The target was the L,D-TPase catalytic domain-containing protein from Pseudonocardia, possibly only one domain of it. Enzymes of this family remodel the bacterial cell wall.

Target: MLIAPVAQAAPGAAGAAQPAGGSTSLVEGTPCTVTAKACVDLTSRQAWLITDGKVDGGPVPMMPGAPDQPTPVGTFHVQWKDPHHVNTLNQSMPWSVFFADGGVAFHEGSLQRYSAGCVHLTDADAQHYYETLQVGDEVQVH

The binder was an antibody Fv, one VH and one VL.

Starting design: VH: QVQLVQSGAEVKKPGASVKVSCKASGYTFTDYYINWVRQAPGQGLEWMGLIDAEDGNTNYAQKLQGRVTMTTDTSTSTAYMELRSLRSDDTAVYYCAREKFPYGLGYWGQGTLVTVSS VL: DIQMTQSPSSLSASVGDRVTITCKASQNIHNFLGWYQQKPGKAPKRLIYSASRLDSGVPSRFSGSGSGTEFTLTISNLQPEDFATYYCQQLFKLPKTFGQGTKLEIK

In silico complex, binder last:
Amino acid sequence: MLIAPVAQAAPGAAGAAQPAGGSTSLVEGTPCTVTAKACVDLTSRQAWLITDGKVDGGPVPMMPGAPDQPTPVGTFHVQWKDPHHVNTLNQSMPWSVFFADGGVAFHEGSLQRYSAGCVHLTDADAQHYYETLQVGDEVQVH
Amino acid sequence: QVQLVQSGAEVKKPGASVKVSCKASGYTFTDYYINWVRQAPGQGLEWMGLIDAEDGNTNYAQKLQGRVTMTTDTSTSTAYMELRSLRSDDTAVYYCAREKFPYGLGYWGQGTLVTVSS
Amino acid sequence: DIQMTQSPSSLSASVGDRVTITCKASQNIHNFLGWYQQKPGKAPKRLIYSASRLDSGVPSRFSGSGSGTEFTLTISNLQPEDFATYYCQQLFKLPKTFGQGTKLEIK
Repeated sequence: MLIAPVAQAAPGAAGAAQPAGGSTSLVEGTPCTVTAKACVDLTSRQAWLITDGKVDGGPVPMMPGAPDQPTPVGTFHVQWKDPHHVNTLNQSMPWSVFFADGGVAFHEGSLQRYSAGCVHLTDADAQHYYETLQVGDEVQVH
Repeated sequence: QVQLVQSGAEVKKPGASVKVSCKASGYTFTDYYINWVRQAPGQGLEWMGLIDAEDGNTNYAQKLQGRVTMTTDTSTSTAYMELRSLRSDDTAVYYCAREKFPYGLGYWGQGTLVTVSS
Repeated sequence: DIQMTQSPSSLSASVGDRVTITCKASQNIHNFLGWYQQKPGKAPKRLIYSASRLDSGVPSRFSGSGSGTEFTLTISNLQPEDFATYYCQQLFKLPKTFGQGTKLEIK
């Protein structure tokens, strides 16, 4: 009996993740490697900014996606930015830094409730991330 | 399996109202958004609006603002779209569709024909 | 509102052909674009999400490409069941506008 397993419609946070780098040193105090410019730890709900392999901002608190709409794990790169983004649910996403397919971004949002996959930060931290990260910068999510 | 089953066809006169229902099954109703889309005979698709099944928040197409109301009944997993002050150019097939934000409309109801004629 | 313009408005093709339908947005929508197929008398069916991602159960002869303002749906090895009207939809800003549609007729 052949079982048809093709129904993998998890269109949520299925960004185009790349494998982690090879034998690369970890950035002290984070789960991320030295090539990261931003680091997210979903378990501790913390994020860091990294410059030249060293933490230069963080840890800061963050809130990721719910278990049924998880923030994708892997290595990503900043795709585009918008300080005044409004999504198609008419929700404001201040200081958006998009890094994964499906509209997954760092932005200002609640730290008390799960997101739909984005990485919520406080207003000050979201602004700082927006001002620091550039298109092409590596984002690692663990 | 996800299903959206809509109420039957309706014939209305200009100035009347219509309320189309959309019964959802096969998933947790409050976890998704319901969009409404209409299609006039021989024409393309027109987005009308959406409702968050969890909190009832809505967003309507501006051209319909003031004439449309979208609601849900979570106890029956049913979405409703009411269009008031009907005109002949409101004749269309009305669809409900489930959205997994932000990926668009993955599951559609069968459509409800609403005919507005004098 | 973001306008979505499809071309061509209609085309005829033979079984086995490769056809291309384009969709242009009036402003940058990044990859927030879906493609839908609609057969006469039926509800639309999503084919592609996020500009290039194939929906579950959609044959691999369908593919989507593009980002920003210009997008393409390609159907390779056209089959009789591919006779339909095709719509793009932008999902970047409200209202979530559709293209006007492209009717594909099989010779």

Residues are numbered sequentially along each chain. Every structure described here, and every gain, loss or tie, was calculated rather than measured in a laboratory.

In the starting model, VH lay over target L89 and the loop around Q69, with Y33 and L50 against L89, K100 against Q69, and F101 across N87, T88 and L89. P102 and Y103 rested on target G102, and D31 sat near target D68, a pairing of like charges. On the VL side, H30, F32 and F92 surrounded target W80, with F32 also reaching G103 and F92 reaching H85. L94 and K96 lay against T88, and R53 formed a salt bridge with D101. This was the first parent.

The first step made the mutation K96L in CDR-L3 of VL. Predicted affinity decreased sharply, and the parent was kept. K96 had rested against target T88, while L96 could not be placed with confidence. Leucine matches much of lysine's bulk but lacks its charge; the contacts showed no partner for that charge, so they left the size of the loss unexplained.

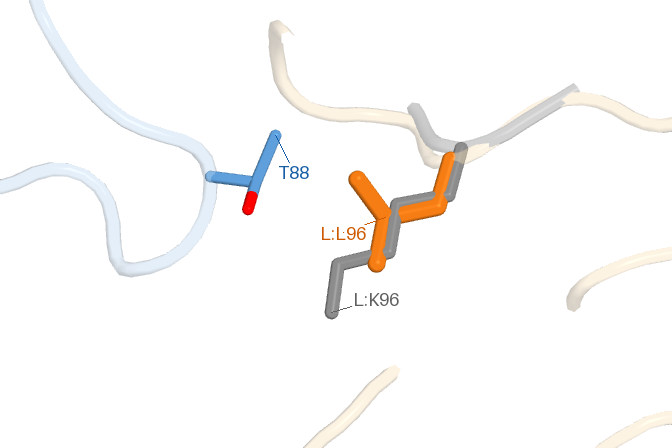
VL K96L beside target T88, with the old side chain in gray, the new one in orange, target residues in blue, and the variant laid onto the earlier design's pose. The close-ups each come from a single predicted structure, whose polar contacts are dashed; the text counts only contacts that most of the models share.

The next step changed CDR-H3 of VH with Y103P. This variant was predicted to bind more tightly, by a plain margin, and became the parent. Both Y103 and P103 packed against target G102. Elsewhere, VH Y33 gained an H-bond to Q91, VH F101 reached A116 but left N87, and VL F32 touched F98. Proline's stiffness may have helped the loop hold a favorable shape.

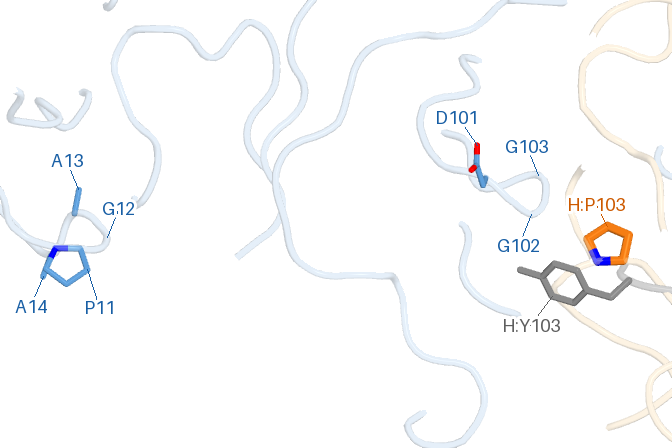
VH Y103P with target residues P11, G12, A13, A14, D101, G102 and G103.

Two mutations came together in the following step: F101Q in CDR-H3 of VH and H30F in CDR-L1 of VL. The modelled interaction got much weaker, so the parent stayed. In the parent, VH F101 packed on target A116 and its backbone made an H-bond to Q69, while VL H30 lay against W80. Neither replacement had a reliable modelled position. Swapping an aromatic ring for polar glutamine at 101 probably cost nonpolar contact, but the pair cannot be separated.

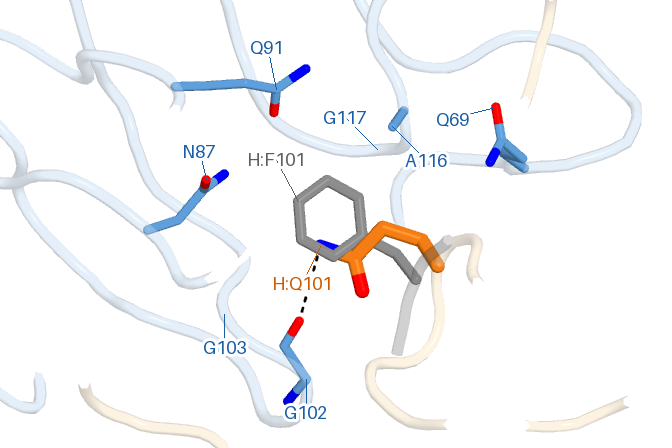
VH F101Q with target residues Q69, N87, Q91, G102, G103, A116 and G117.

The pair after that was Y33F in CDR-H1 of VH and S52R in CDR-L2 of VL. Predicted affinity increased plainly, and the double mutant became the parent. F33 kept the packing on target L89 but lost the H-bond that Y33 had made to Q91. S52 had held no steady contact; R52 formed a salt bridge with D101. That new pairing of opposite charges may have outweighed the lost H-bond, though neither mutation was tested alone.

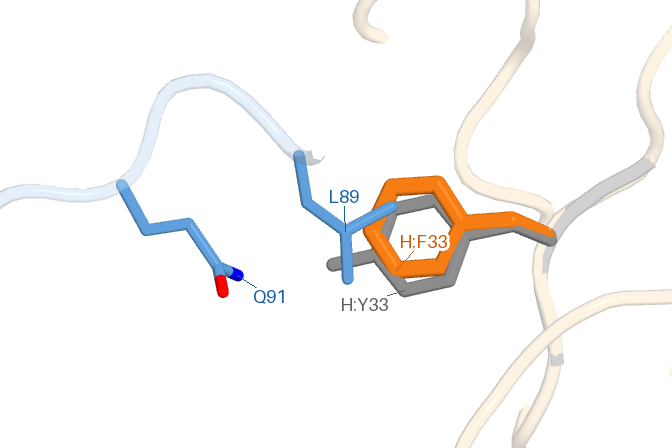
VH Y33F with target residues L89 and Q91, the old binder laid onto the new pose.

On this parent, the next step combined F101A in CDR-H3 of VH with S50Y in CDR-L2 of VL. The variant was predicted to bind far more weakly and was dropped. F101 had packed on target A116; A101 touched Q69 instead. Y50 kept the H-bond of S50 to the backbone of G102 but exchanged packing on D101 for packing on G102. The pose shifted, bringing VH L50 onto L89 and costing VH K100 its H-bond to Q69. Alanine's small size probably left F101's place poorly filled, although Y50 may share the blame.

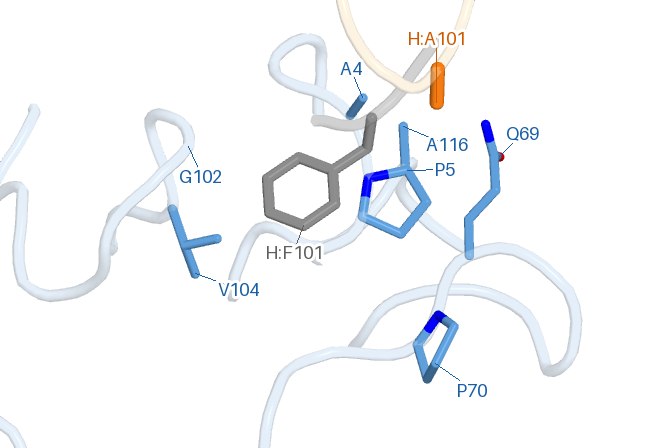
VH F101A with target residues A4, P5, Q69, P70, G102, V104 and A116.

Then came K100L in CDR-H3 of VH, together with S50T in CDR-L2 of VL. Again the modelled interaction became much weaker, and the parent was unchanged. K100 had both packed on target Q69 and made an H-bond to it; L100 packed on Q69 and A116 without the H-bond. T50 touched G102 but lost the H-bond to its backbone and the packing on D101. Leucine's nonpolar side chain cannot replace lysine's polar link, a likely part of the loss.

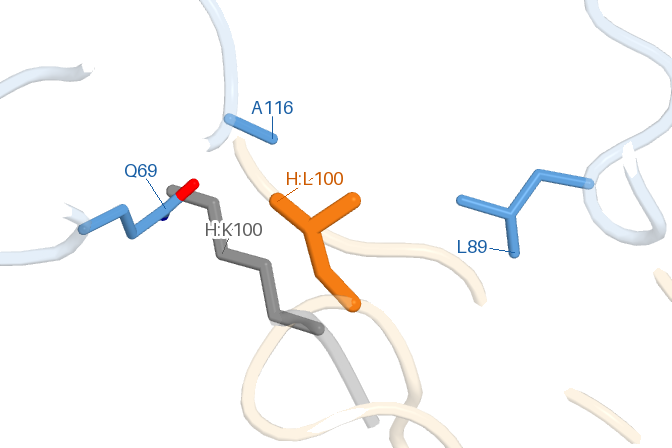
VH K100L with target residues Q69, L89 and A116.

A single mutation followed, F92W in CDR-L3 of VL. Predicted affinity decreased, by a plain rather than a large margin, and the parent held. W92 still packed on target W80 and H85, as F92 had. VL N31 even gained packing on W80, and VL R53 on D101. The contacts therefore do not account for the loss; tryptophan's extra bulk may have fitted less comfortably.

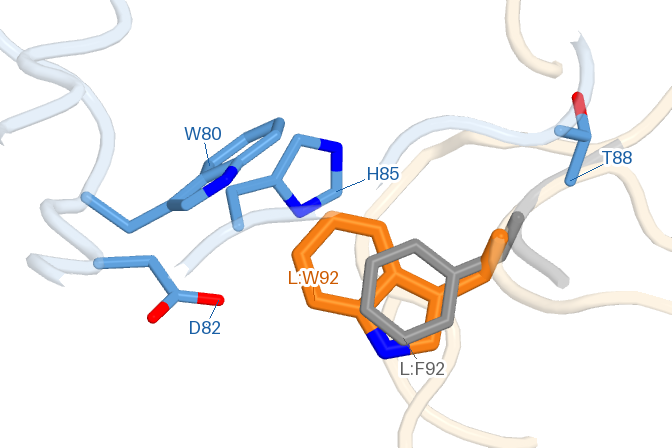
VL F92W with target residues W80, D82, H85 and T88.

The next step paired K100S in CDR-H3 of VH with H30V in CDR-L1 of VL. A large drop in predicted affinity left the parent in place. K100 had contacted target Q69 through packing and an H-bond, and H30 had packed on W80; the model gave no dependable placement for S100 or V30. Serine is much shorter than lysine and may not have spanned the gap to Q69, but V30 could also have contributed.

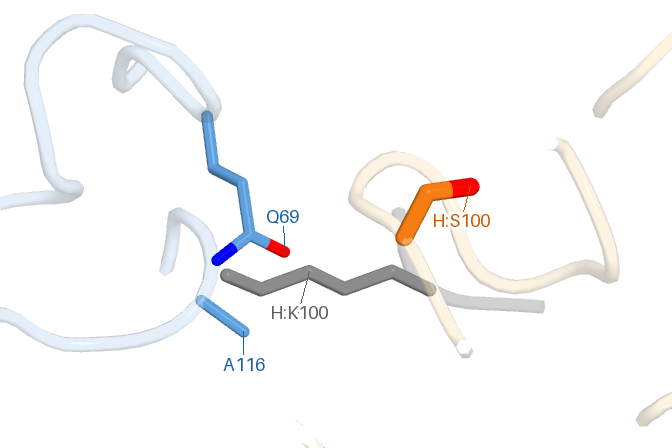
VH K100S with target residues Q69 and A116.

Two VH mutations were then made at once: D31Y in CDR-H1 and E54R in CDR-H2. The variant was predicted to bind much more weakly, and the parent remained. D31 had no steady contact in this parent, and E54 only grazed target R113. Neither new side chain could be located confidently. Arginine at 54 would bring like charge toward R113, a possible cost, yet such slight starting contacts do not explain so large a fall.

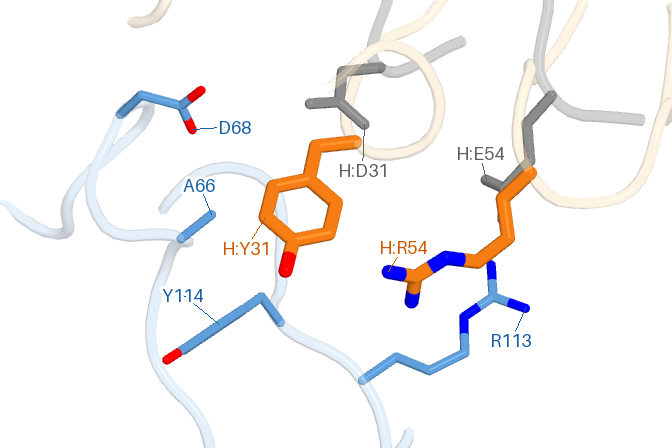
VH D31Y and E54R with target residues A66, D68, R113 and Y114.

In VL, the following step joined F32Y in CDR-L1 to Y49F in the framework. The modelled interaction got plainly weaker, so the parent was retained. Y32 still packed on target W80 and G103 and added G102. Y49 had made only marginal contact with G12 and A13, and F49 had no steady contact. Meanwhile VL S50 lost its H-bond to the backbone of G102, and VL F92 lost H85. The added hydroxyl at 32 may have suited this largely nonpolar spot poorly, but the two mutations were not separated.

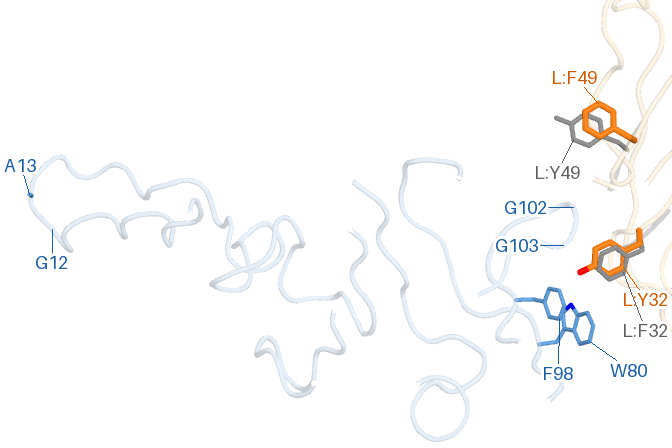
VL F32Y and Y49F with target residues G12, A13, W80, F98, G102 and G103.

The mutation H30R, in CDR-L1 of VL, was next, on its own. Predicted affinity was essentially unchanged, and the parent was kept. R30 packed on target W80 just as H30 had, while VH K100 lost its H-bond to Q69. Arginine's long, flat-ended side chain can lie against an aromatic ring, which may be why it was tolerated.

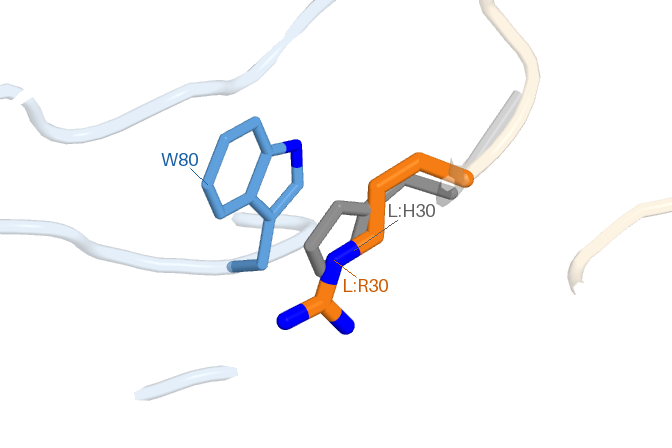
VL H30R with target residue W80.

Next, F32N in CDR-L1 and L94R in CDR-L3 were introduced together in VL. Predicted affinity fell heavily, and the parent carried on. F32 had packed on target W80 and G103, and L94 on T88 and N90; neither N32 nor R94 settled in a trustworthy position. Small, polar asparagine probably could not replace the phenylalanine ring, though R94 may have added to the damage.

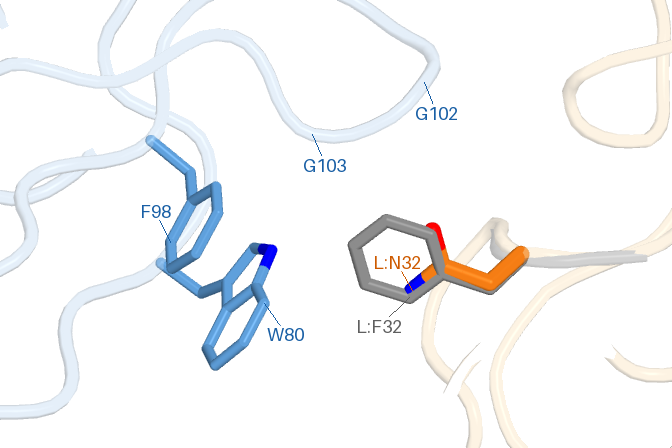
VL F32N with target residues W80, F98, G102 and G103, the variant laid onto the earlier design's pose.

Another VL pair was N31Q in CDR-L1 with S50D in CDR-L2. This one was predicted to bind about as tightly as the parent, which stayed. Q31 made only loose contact around target D101, G102 and G103, losing N31's H-bond to D101. D50 kept the H-bond to the backbone of G102 but not the packing on D101. The pose shifted, and VH N59 came to rest on N90, which may have offset part of what was lost.

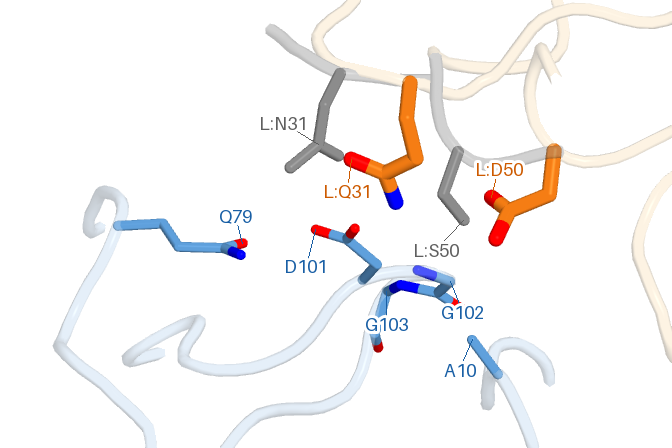
VL N31Q and S50D with target residues A10, Q79, D101, G102 and G103.

H30E and F32H, both in CDR-L1 of VL, made up the next step. The modelled interaction weakened severely, and the parent was not replaced. Both original residues had packed on target W80, with F32 also on G103; the model was unsure where either new side chain would sit. Histidine is aromatic but smaller and more polar than phenylalanine, so it may have filled the site less well. How much E30 mattered is unknown.

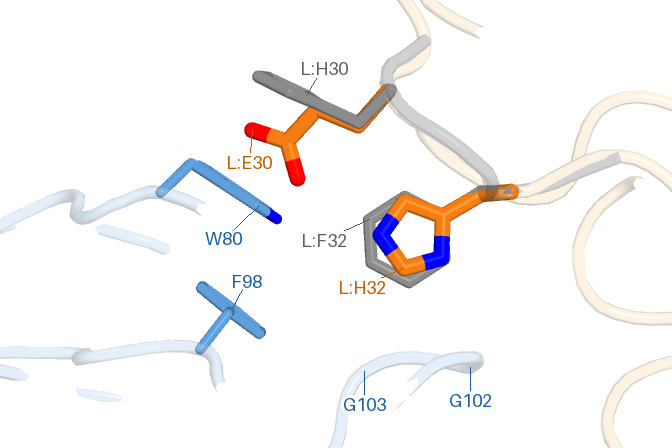
VL F32H and H30E with target residues W80, F98, G102 and G103, the variant laid onto the earlier design's pose.

The step after this put F32K in CDR-L1 alongside R53I in CDR-L2, again in VL. It was predicted to bind far more weakly, and the parent stood. F32 had packed on target W80 and G103, while R53 had only lightly touched A14, G15, A16 and D101. No firm position emerged for K32 or I53. Lysine puts a charge where a nonpolar ring had been, and isoleucine removes a charge that could attract D101; either could have contributed.

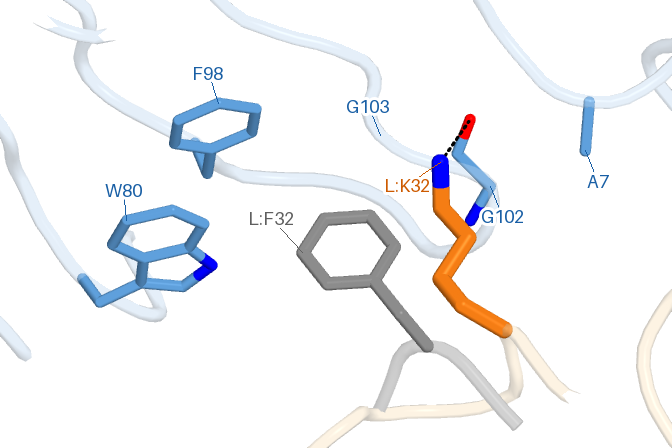
VL F32K with target residues A7, W80, F98, G102 and G103.

The last step combined E99R in CDR-H3 of VH with L91D in CDR-L3 of VL. Predicted affinity increased plainly, and this variant became the parent. E99 had hardly met target L89, whereas R99 made an H-bond to Q69. L91 had brushed T88; D91 packed on it and made an H-bond to it. The pose shifted: VH Y32 gained an H-bond to D68 and VH F101 packed on Q69 and P70, while VH K100 lost Q69 and VL K96 lost T88. New polar links probably helped, but the contributions of the two mutations remain unseparated.

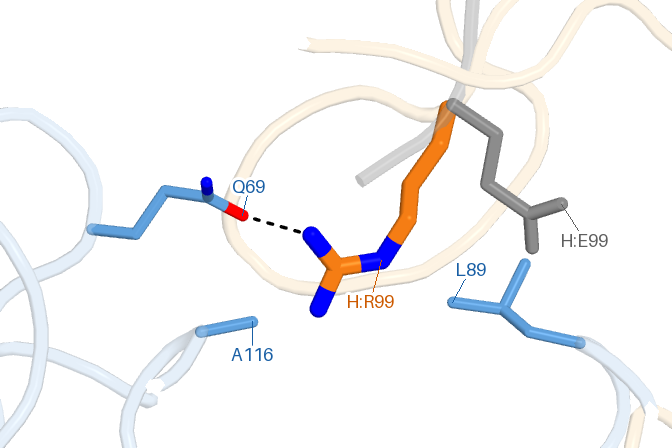
VH E99R with target residues Q69, L89 and A116.

That variant was the best overall, predicted to bind far more tightly than the starting design. It carried Y33F, E99R and Y103P in VH, and S52R and L91D in VL.

Final design: VH: QVQLVQSGAEVKKPGASVKVSCKASGYTFTDYFINWVRQAPGQGLEWMGLIDAEDGNTNYAQKLQGRVTMTTDTSTSTAYMELRSLRSDDTAVYYCARRKFPPGLGYWGQGTLVTVSS VL: DIQMTQSPSSLSASVGDRVTITCKASQNIHNFLGWYQQKPGKAPKRLIYSARRLDSGVPSRFSGSGSGTEFTLTISNLQPEDFATYYCQQDFKLPKTFGQGTKLEIK

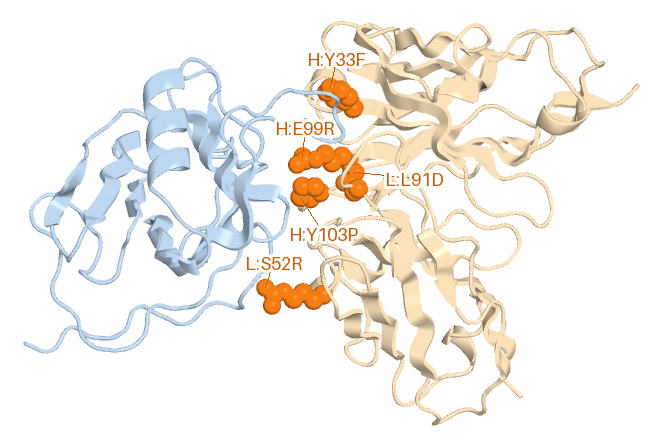
The whole final complex, with the target in pale blue, the binder in pale orange, and the side chains that differ from the start as orange spheres.

For this target, the predictions favor an aromatic anchor on W80. Phenylalanine at VL 32 was the best residue seen there: Y, N, H and K all scored lower, though each came with a second mutation. At VL 92, phenylalanine was preferred to tryptophan in a clean test. VL 30 also lies on W80 and accepted arginine in place of histidine; F, V and E appeared only in failing pairs, so their own effects are uncertain.

Around D101, the predictions favor positive charge, with R52 and R53 of VL both forming salt bridges in the final model. The evidence is indirect, since S52R arrived with Y33F and R53I failed beside F32K. VL S50 adds a small polar contact to D101 and the backbone of G102. Aspartate there was tolerated alongside N31Q, while the failures of Y and T were tied to changes in CDR-H3.

On the VH side, a large aromatic residue at 101 looks valuable, since both Q and A accompanied large losses, and phenylalanine at 33 can cover L89. Q69 seems to want a polar partner. K100 filled that role early and R99 did so at the end, so the link matters more surely than the position supplying it. Proline at VH 103, against G102, is the clearest single gain.

Near T88, aspartate at VL 91 is promising but untested alone, and K96L is best avoided, even though its cost is unexplained. The predictions also advise against polar or charged replacements at VL 32, shrinking VH 101, and pairing D31Y with E54R in VH.